A tryptophan in a helix near the end of the chain was the landmark of this site on bacterial excinuclease ABC subunit C. It shared the surface with other aromatic rings, a helical glutamine and arginine, and several loop aspartates.

The target sequence was: MKNVHQYYVYILASKIRGTLYIGMTNDLQRRVYEHKMGITKGFTSKYGVNKLIYFETFKDVNEAIEREKRLKKWNRAWKIELFEKNNPSWQDLAKDWYDDILTD

The starting binder was a 120-residue nanobody: EVQLVESGGGLVQAGGSLRLSCAASGFSISKNLATWYRQAPGKEREWVAAIFADGVAYYADSVKGRFTISRDNSKNTVYLQMNSLKPEDTAVYYCNVPTLTPSGSTETYWGQGTQVTVSS

Modelled complex:
């Protein structure tokens, strides 16, 4: 038995140069779906912060927790520098995952 | 090498049933959203059904109640059970699996498709 758990620390944006949100999860595709559908009540649903622009993968939940805490303390410019290295256009990495599921 | 291979298509009379399979190799399908699409001649590709890693499934209105998506993680395979088939279901059916790489990028895999033909 080796149930390898994976954990994700991720950044959402409302739009290019928009509002940012940092989260952690063990199921990124479902969590991003929940943000896009507004099922997760709170900040992201209120401000439409649902485009996945960045993520990091971890095997250790404690490393993911520590990374999430560290990123949340960073100023906006540092967060932007981090993800713009490989995603300068703030492209939604999940834009093609859900298609017609979201139209309901 | 990563591959998705669809199978189970064929010719069937209206009202009949088929079960499509999407077998994954080179990665585990158990942690991924899996989606079926179809494309009829001269039409745009259309979304049919999706299943998340936790087993929650969604369906297009045109197939709801007739089709069931499922997964068998022990066989690394996603299925589409198609019942009460109609001539309008005639299409090439494709399996799609978007994945997350350890490097923080995404990779989307498609199968080559399997033909379903429903005669009246």

All structures and binding outcomes described here were computed, and none was measured. Residues are numbered sequentially along each chain, not by an antibody scheme. Each candidate was made from the best design up to that point, called the parent sequence.

## Threonine at position 54

Applied to this binder, threonine in place of Asp54 in CDR2 was predicted to be detrimental to binding. The aspartate had formed a salt bridge with target Arg30, whereas threonine hydrogen-bonded to target Asp27 and Arg30. The framework also lost contacts with target Asp99, Asp100 and Ile101. In this setting, the new bonds apparently did not repay those losses.

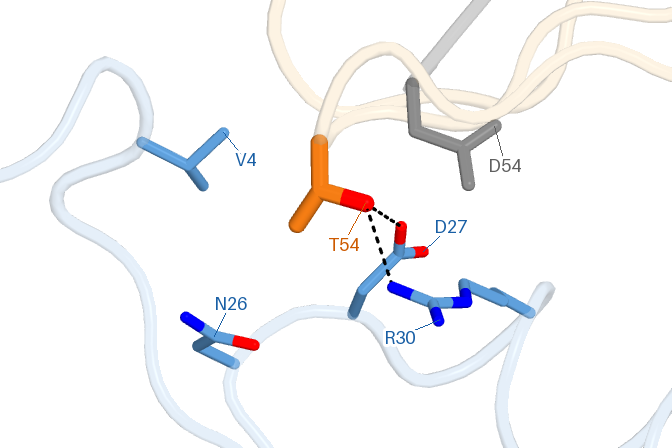
Threonine in place of binder Asp54, with the old side chain gray, the new one orange, and target residues, including Asp27 and Arg30, blue. Only one of the repeated predictions is pictured each time, with dashes for its possible hydrogen bonds; the discussion ignores those that don't recur across predictions.

## Leucine at 105, isoleucine at 106

Against the parent sequence, a candidate with leucine in place of Ser105 and isoleucine in place of Thr106 was predicted to bind far more weakly. In CDR3, position 105 still only grazed target Phe55, while isoleucine kept threonine's contacts with target Phe55 and Trp97 and added Leu93. These contacts did not explain the loss.

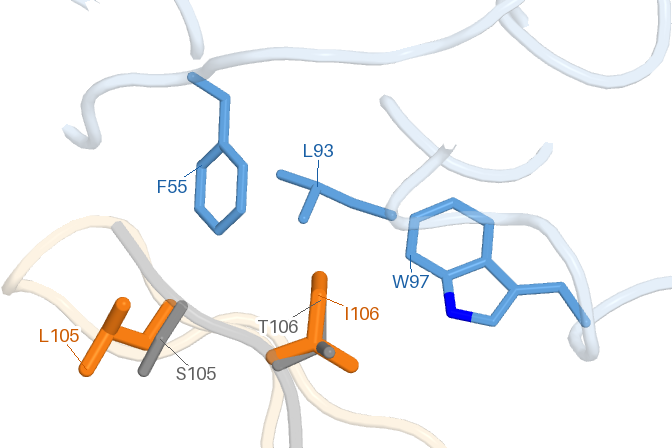
Leucine and isoleucine in place of binder Ser105 and Thr106, beside target Phe55, Leu93 and Trp97.

## Phenylalanine at 98, glutamine at 99

Next came phenylalanine in place of Pro98 and glutamine in place of Thr99, both in CDR3. Together they hurt predicted binding. Phenylalanine lay against target Gln29 and Trp97, and the new glutamine found no lasting partner. Backbone hydrogen bonds from binder positions 98 and 33 to target Gln29 disappeared, along with some framework contacts, which may have outweighed gains in CDR2.

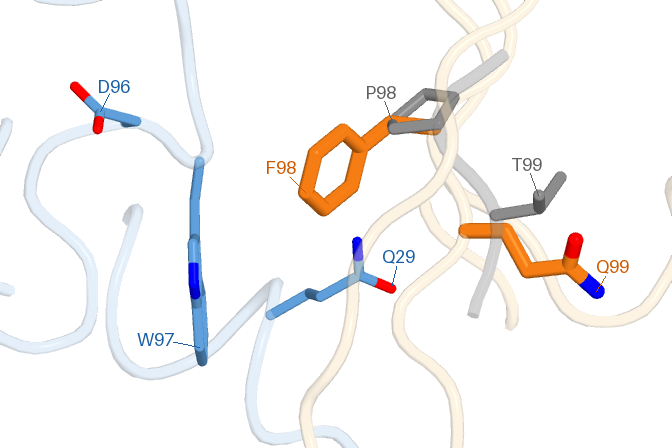
Phenylalanine and glutamine in place of binder Pro98 and Thr99, near target Gln29 and Trp97, with the old binder overlaid on the new pose.

## Isoleucine at 33, glutamate at 104

Modeled here were isoleucine in place of Leu33 and glutamate in place of Gly104, and they appeared to impair binding severely. Leu33 in CDR1 had touched target Gln29, Trp97 and Tyr98, while Gly104 in CDR3 had skimmed target Phe55 and Leu93. The candidate could not be placed reliably on the target, and neither mutation could be blamed separately.

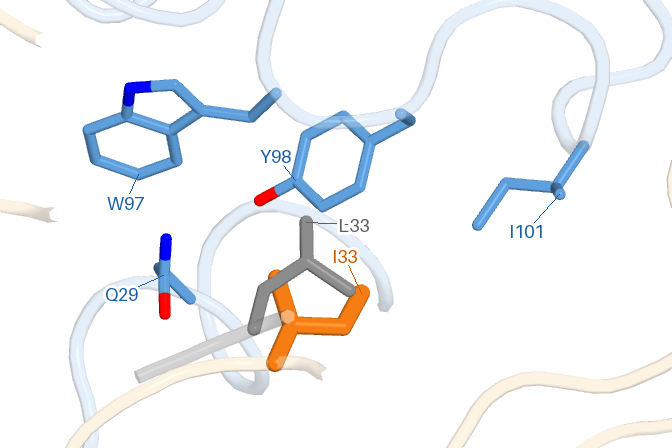
Isoleucine in place of binder Leu33, with target Gln29, Trp97, Tyr98 and Ile101.

## Histidines at 33 and 58

Histidines in place of Leu33 and Tyr58 greatly compromised predicted affinity. His33 kept leucine's contacts, and His58 in CDR2 stayed against target Tyr33 and added a hydrogen bond to it. Elsewhere, binder Thr106 bonded to the backbone of target Leu93, and binder Ala50 left target Ile101. The contacts offered little explanation, though burying polar rings may have been costly.

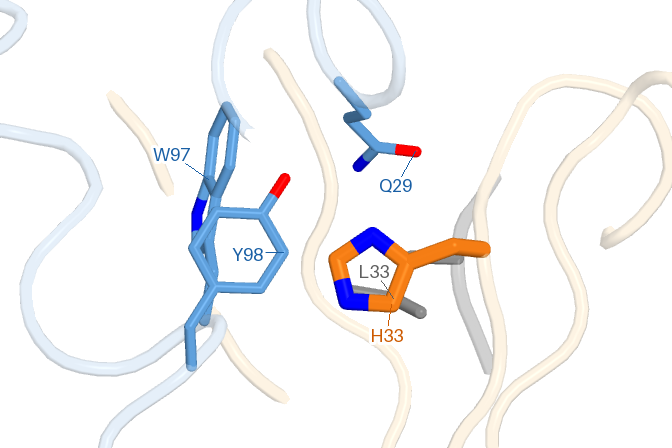
Histidine in place of binder Leu33, with target Gln29, Trp97 and Tyr98.

## Tyrosine at position 28

Tyrosine in place of Ser28 was, by prediction, a probable wash. This CDR1 serine had no consistent partner. Tyrosine reached target Met1 and Lys2, and binder Lys31 met target Asn3. Chain ends are often mobile, so touching this one may have been worth little. The starting design remained the parent sequence.

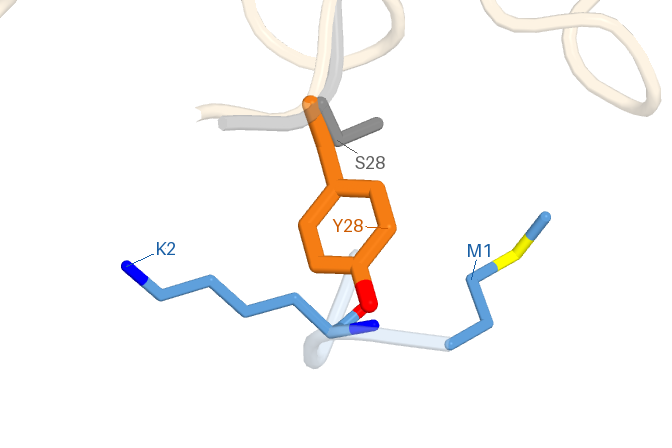
Tyrosine in place of binder Ser28, with target Met1 and Lys2.

## Leucine at 58, methionine at 100

Applied together, leucine in place of Tyr58 and methionine in place of Leu100 were predicted to benefit binding. Leu58 preserved the contact with target Tyr33. In CDR3, Met100 occupied the same hydrophobic patch as its predecessor, formed by target Tyr8, Leu28, Phe55 and Trp97, and also reached Gln29. Its flexible, unbranched chain may have fitted better, but neither mutation was tested alone.

Elsewhere, binder Lys31 gained a hydrogen bond to target Gln6, and binder Asp54 settled against target Arg30, while some contacts with target Tyr98, Asp99 and Ile101 lapsed. Both mutations were carried forward.

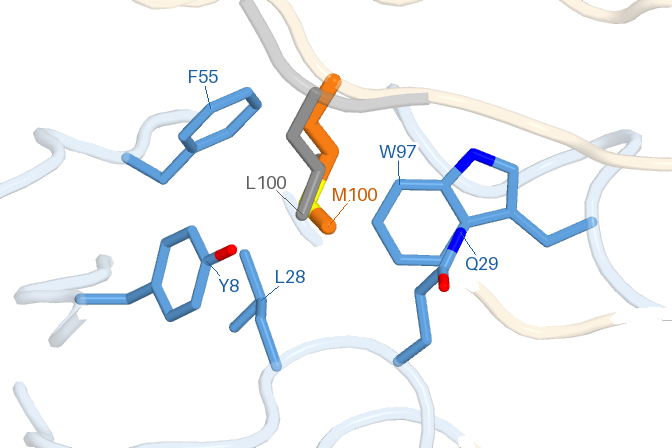
Methionine in place of binder Leu100, with target Tyr8, Leu28, Gln29, Phe55 and Trp97.

## Threonine at 54 with Leu58 and Met100

Compared with the new parent sequence, a candidate with threonine in place of Asp54 was predicted to bind far more weakly. The aspartate had rested against target Arg30 and paired with its charge, despite lying near the negative target Asp27. Losing that salt bridge was a plausible cause, although no dependable structure showed what threonine did instead.

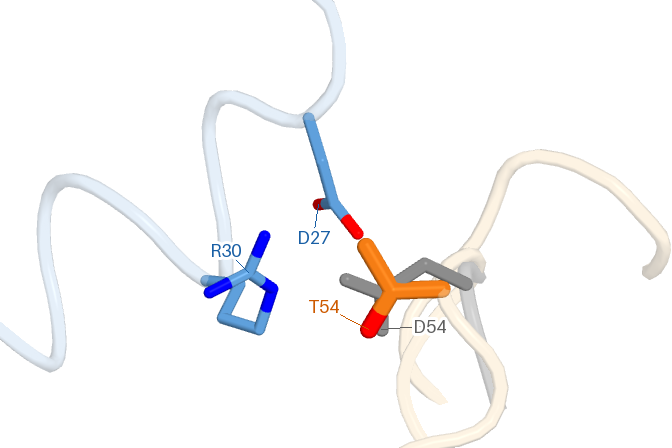
Threonine in place of binder Asp54, overlaid on the parent pose with target Asp27 and Arg30.

## Histidine at 54, threonine at 105

Another candidate carried histidine in place of Asp54 and threonine in place of Ser105. It hurt predicted binding badly, and its position on the target was uncertain. Histidine could not supply a negative charge for target Arg30. Ser105 had only brushed target Phe55, but its mutation could still have contributed.

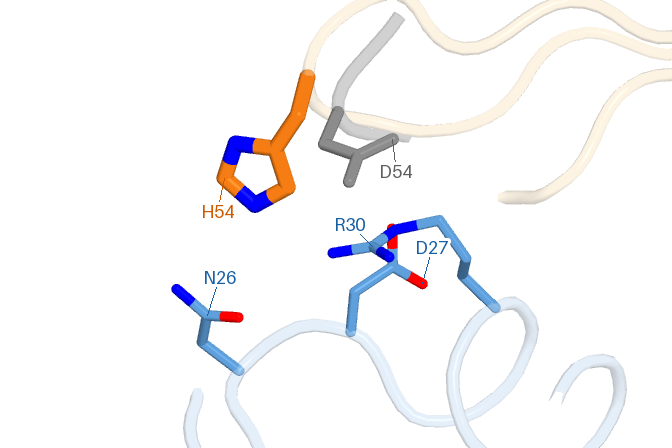
Histidine in place of binder Asp54, overlaid on the parent pose with target Asn26, Asp27 and Arg30.

## Aspartate at position 104

The mutation modeled in this case was aspartate in place of Gly104, and it appeared to impair binding severely. Glycine had lain at the edge of target Phe55 and Leu93, and no trustworthy complex emerged for aspartate. As with the earlier glutamate, a charge may have been unwelcome beside these nonpolar residues, or the loop may have needed glycine's backbone freedom.

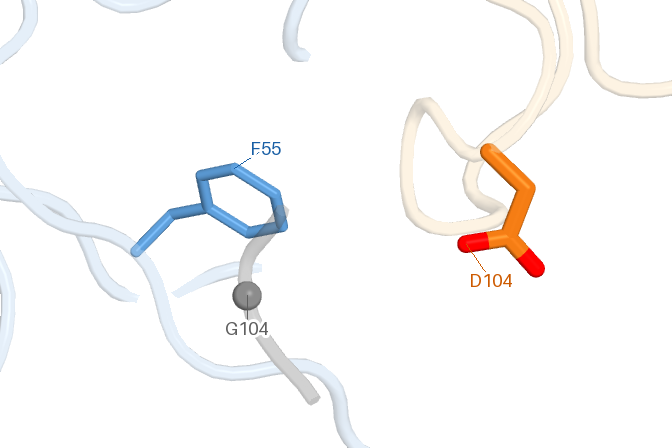
Aspartate in place of binder Gly104, overlaid on the parent pose with target Phe55.

## Lysine at 53, aspartate at 106

Lysine in place of Ala53, with aspartate in place of Thr106, sharply compromised predicted affinity and left the binding geometry unresolved. Ala53 in CDR2 had scarcely reached target Asp27, while Thr106 had leaned on target Phe55, Leu93 and Trp97. A carboxylate probably suited that hydrophobic surface poorly, though lysine's share was unknown.

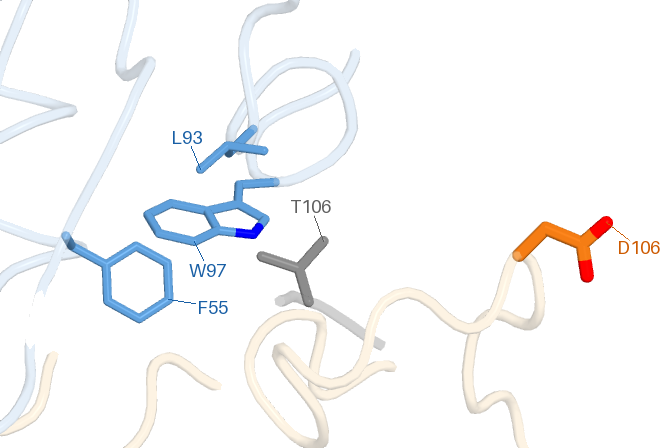
Aspartate in place of binder Thr106, overlaid on the parent pose with target Phe55, Leu93 and Trp97.

## Glutamine at position 52

For glutamine in place of Phe52, the prediction was a probable impairment, and a large one. This CDR2 ring had covered Gln29, Arg30 and Tyr33 along a target helix. The candidate found no convincing placement, suggesting that a flexible polar chain could not replace a broad aromatic face.

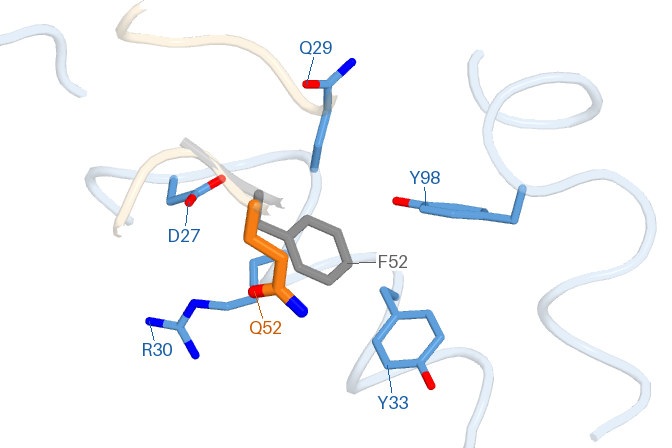
Glutamine in place of binder Phe52, overlaid on the parent pose with target Gln29, Arg30 and Tyr33.

## Leucine at 52, isoleucine at 56

In this binder, leucine in place of Phe52 and isoleucine in place of Val56 were predicted to be highly detrimental to binding. Both original residues had touched target Arg30, and the new contacts could not be established. Because both mutations preserved hydrophobicity, shape or aromatic character seemed to matter in this part of CDR2.

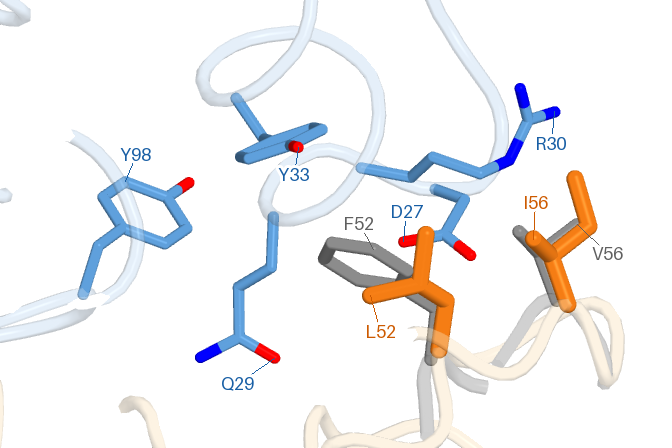
Leucine and isoleucine in place of binder Phe52 and Val56, overlaid on the parent pose with target Gln29, Arg30 and Tyr33.

## Asparagine at position 31

Set against the parent sequence, the candidate with asparagine in place of Lys31 was predicted to bind more tightly. The CDR1 lysine had touched target Val4 and hydrogen-bonded to Gln6, whereas asparagine made only glancing contact with these and target Gln29. The contacts did not account for the gain, though a long, charged chain may have been costly to hold there. The mutation was carried forward.

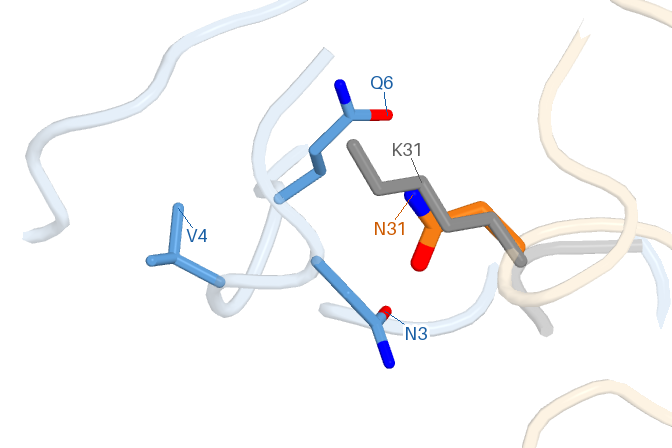
Asparagine in place of binder Lys31, with target Asn3, Val4 and Gln6.

## Glutamine at position 33

Then came glutamine in place of Leu33, which hurt predicted binding greatly. Leucine had nestled against target Gln29 and Tyr98, with a backbone hydrogen bond to the former. The candidate gave no reliable bound structure. A polar amide probably made a poor substitute for leucine's nonpolar surface, and the earlier isoleucine candidate hinted that shape might matter too.

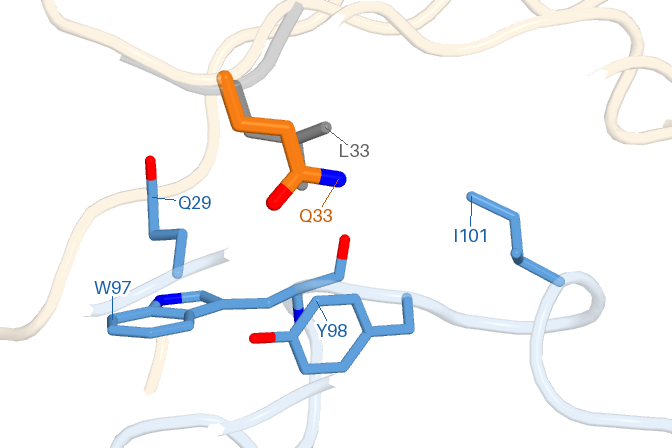
Glutamine in place of binder Leu33, overlaid on the parent pose with target Gln29, Trp97 and Tyr98.

## Phenylalanine at 32, threonine at 54

Modeled together, phenylalanine in place of Asn32 and threonine in place of Asp54 appeared to enhance binding. In CDR1, Phe32 only grazed target Gln29, as asparagine had. Thr54 gave up the salt bridge to target Arg30, but removed a negative charge near target Asp27, rested against that residue and hydrogen-bonded to both.

Threonine had made the same bonds in the first candidate and had twice lowered predicted binding as a lone mutation. Its value therefore seemed to depend on context, perhaps on Phe32 or the inherited Asn31, in a way the contacts did not reveal. Both mutations were kept.

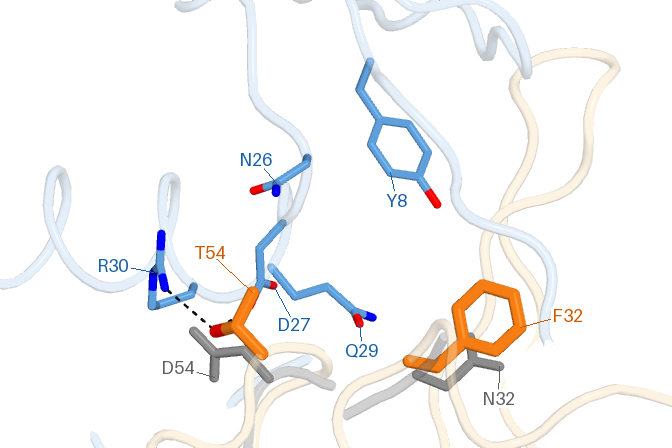
Phenylalanine and threonine in place of binder Asn32 and Asp54, with target Asp27, Gln29 and Arg30.

## What the predictions favored

The best design carried Asn31, Phe32, Thr54, Leu58 and Met100. Its interface was modeled with confidence, and it was predicted to bind far better than the starting nanobody.

Its sequence was: EVQLVESGGGLVQAGGSLRLSCAASGFSISNFLATWYRQAPGKEREWVAAIFATGVALYADSVKGRFTISRDNSKNTVYLQMNSLKPEDTAVYYCNVPTMTPSGSTETYWGQGTQVTVSS

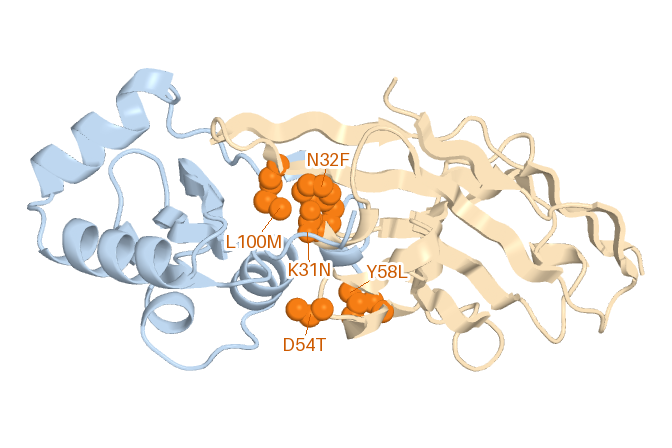
The whole final complex, with the target pale blue, the binder pale orange and side chains that differ from the start as orange spheres.

The predictions favored uncharged cover for the patch around target Trp97 and Phe55, supplied by binder Pro98, Met100 and Thr106, together with backbone hydrogen bonds from binder Leu33 and Pro98 to target Gln29. Along the helix bearing that glutamine, they favored a binder with leucine at 33, an aromatic ring at 52, valine at 56 and, in company with Met100, leucine at 58. Framework Tyr37 and Trp47 completed the interface against the target's acidic tail.

At the rim, binder position 31 did better with asparagine than lysine. Position 54 called for a small polar partner for target Arg30: aspartate in the earlier designs, and threonine only alongside Asn31 and Phe32. The predictions argued against polar replacements for binder Leu33 or Phe52 and against an acidic residue in place of Gly104. Less directly, since the mutations came in pairs, they also discouraged charge at binder position 106, bulkier hydrophobic residues at 105 and 106, and replacing Pro98.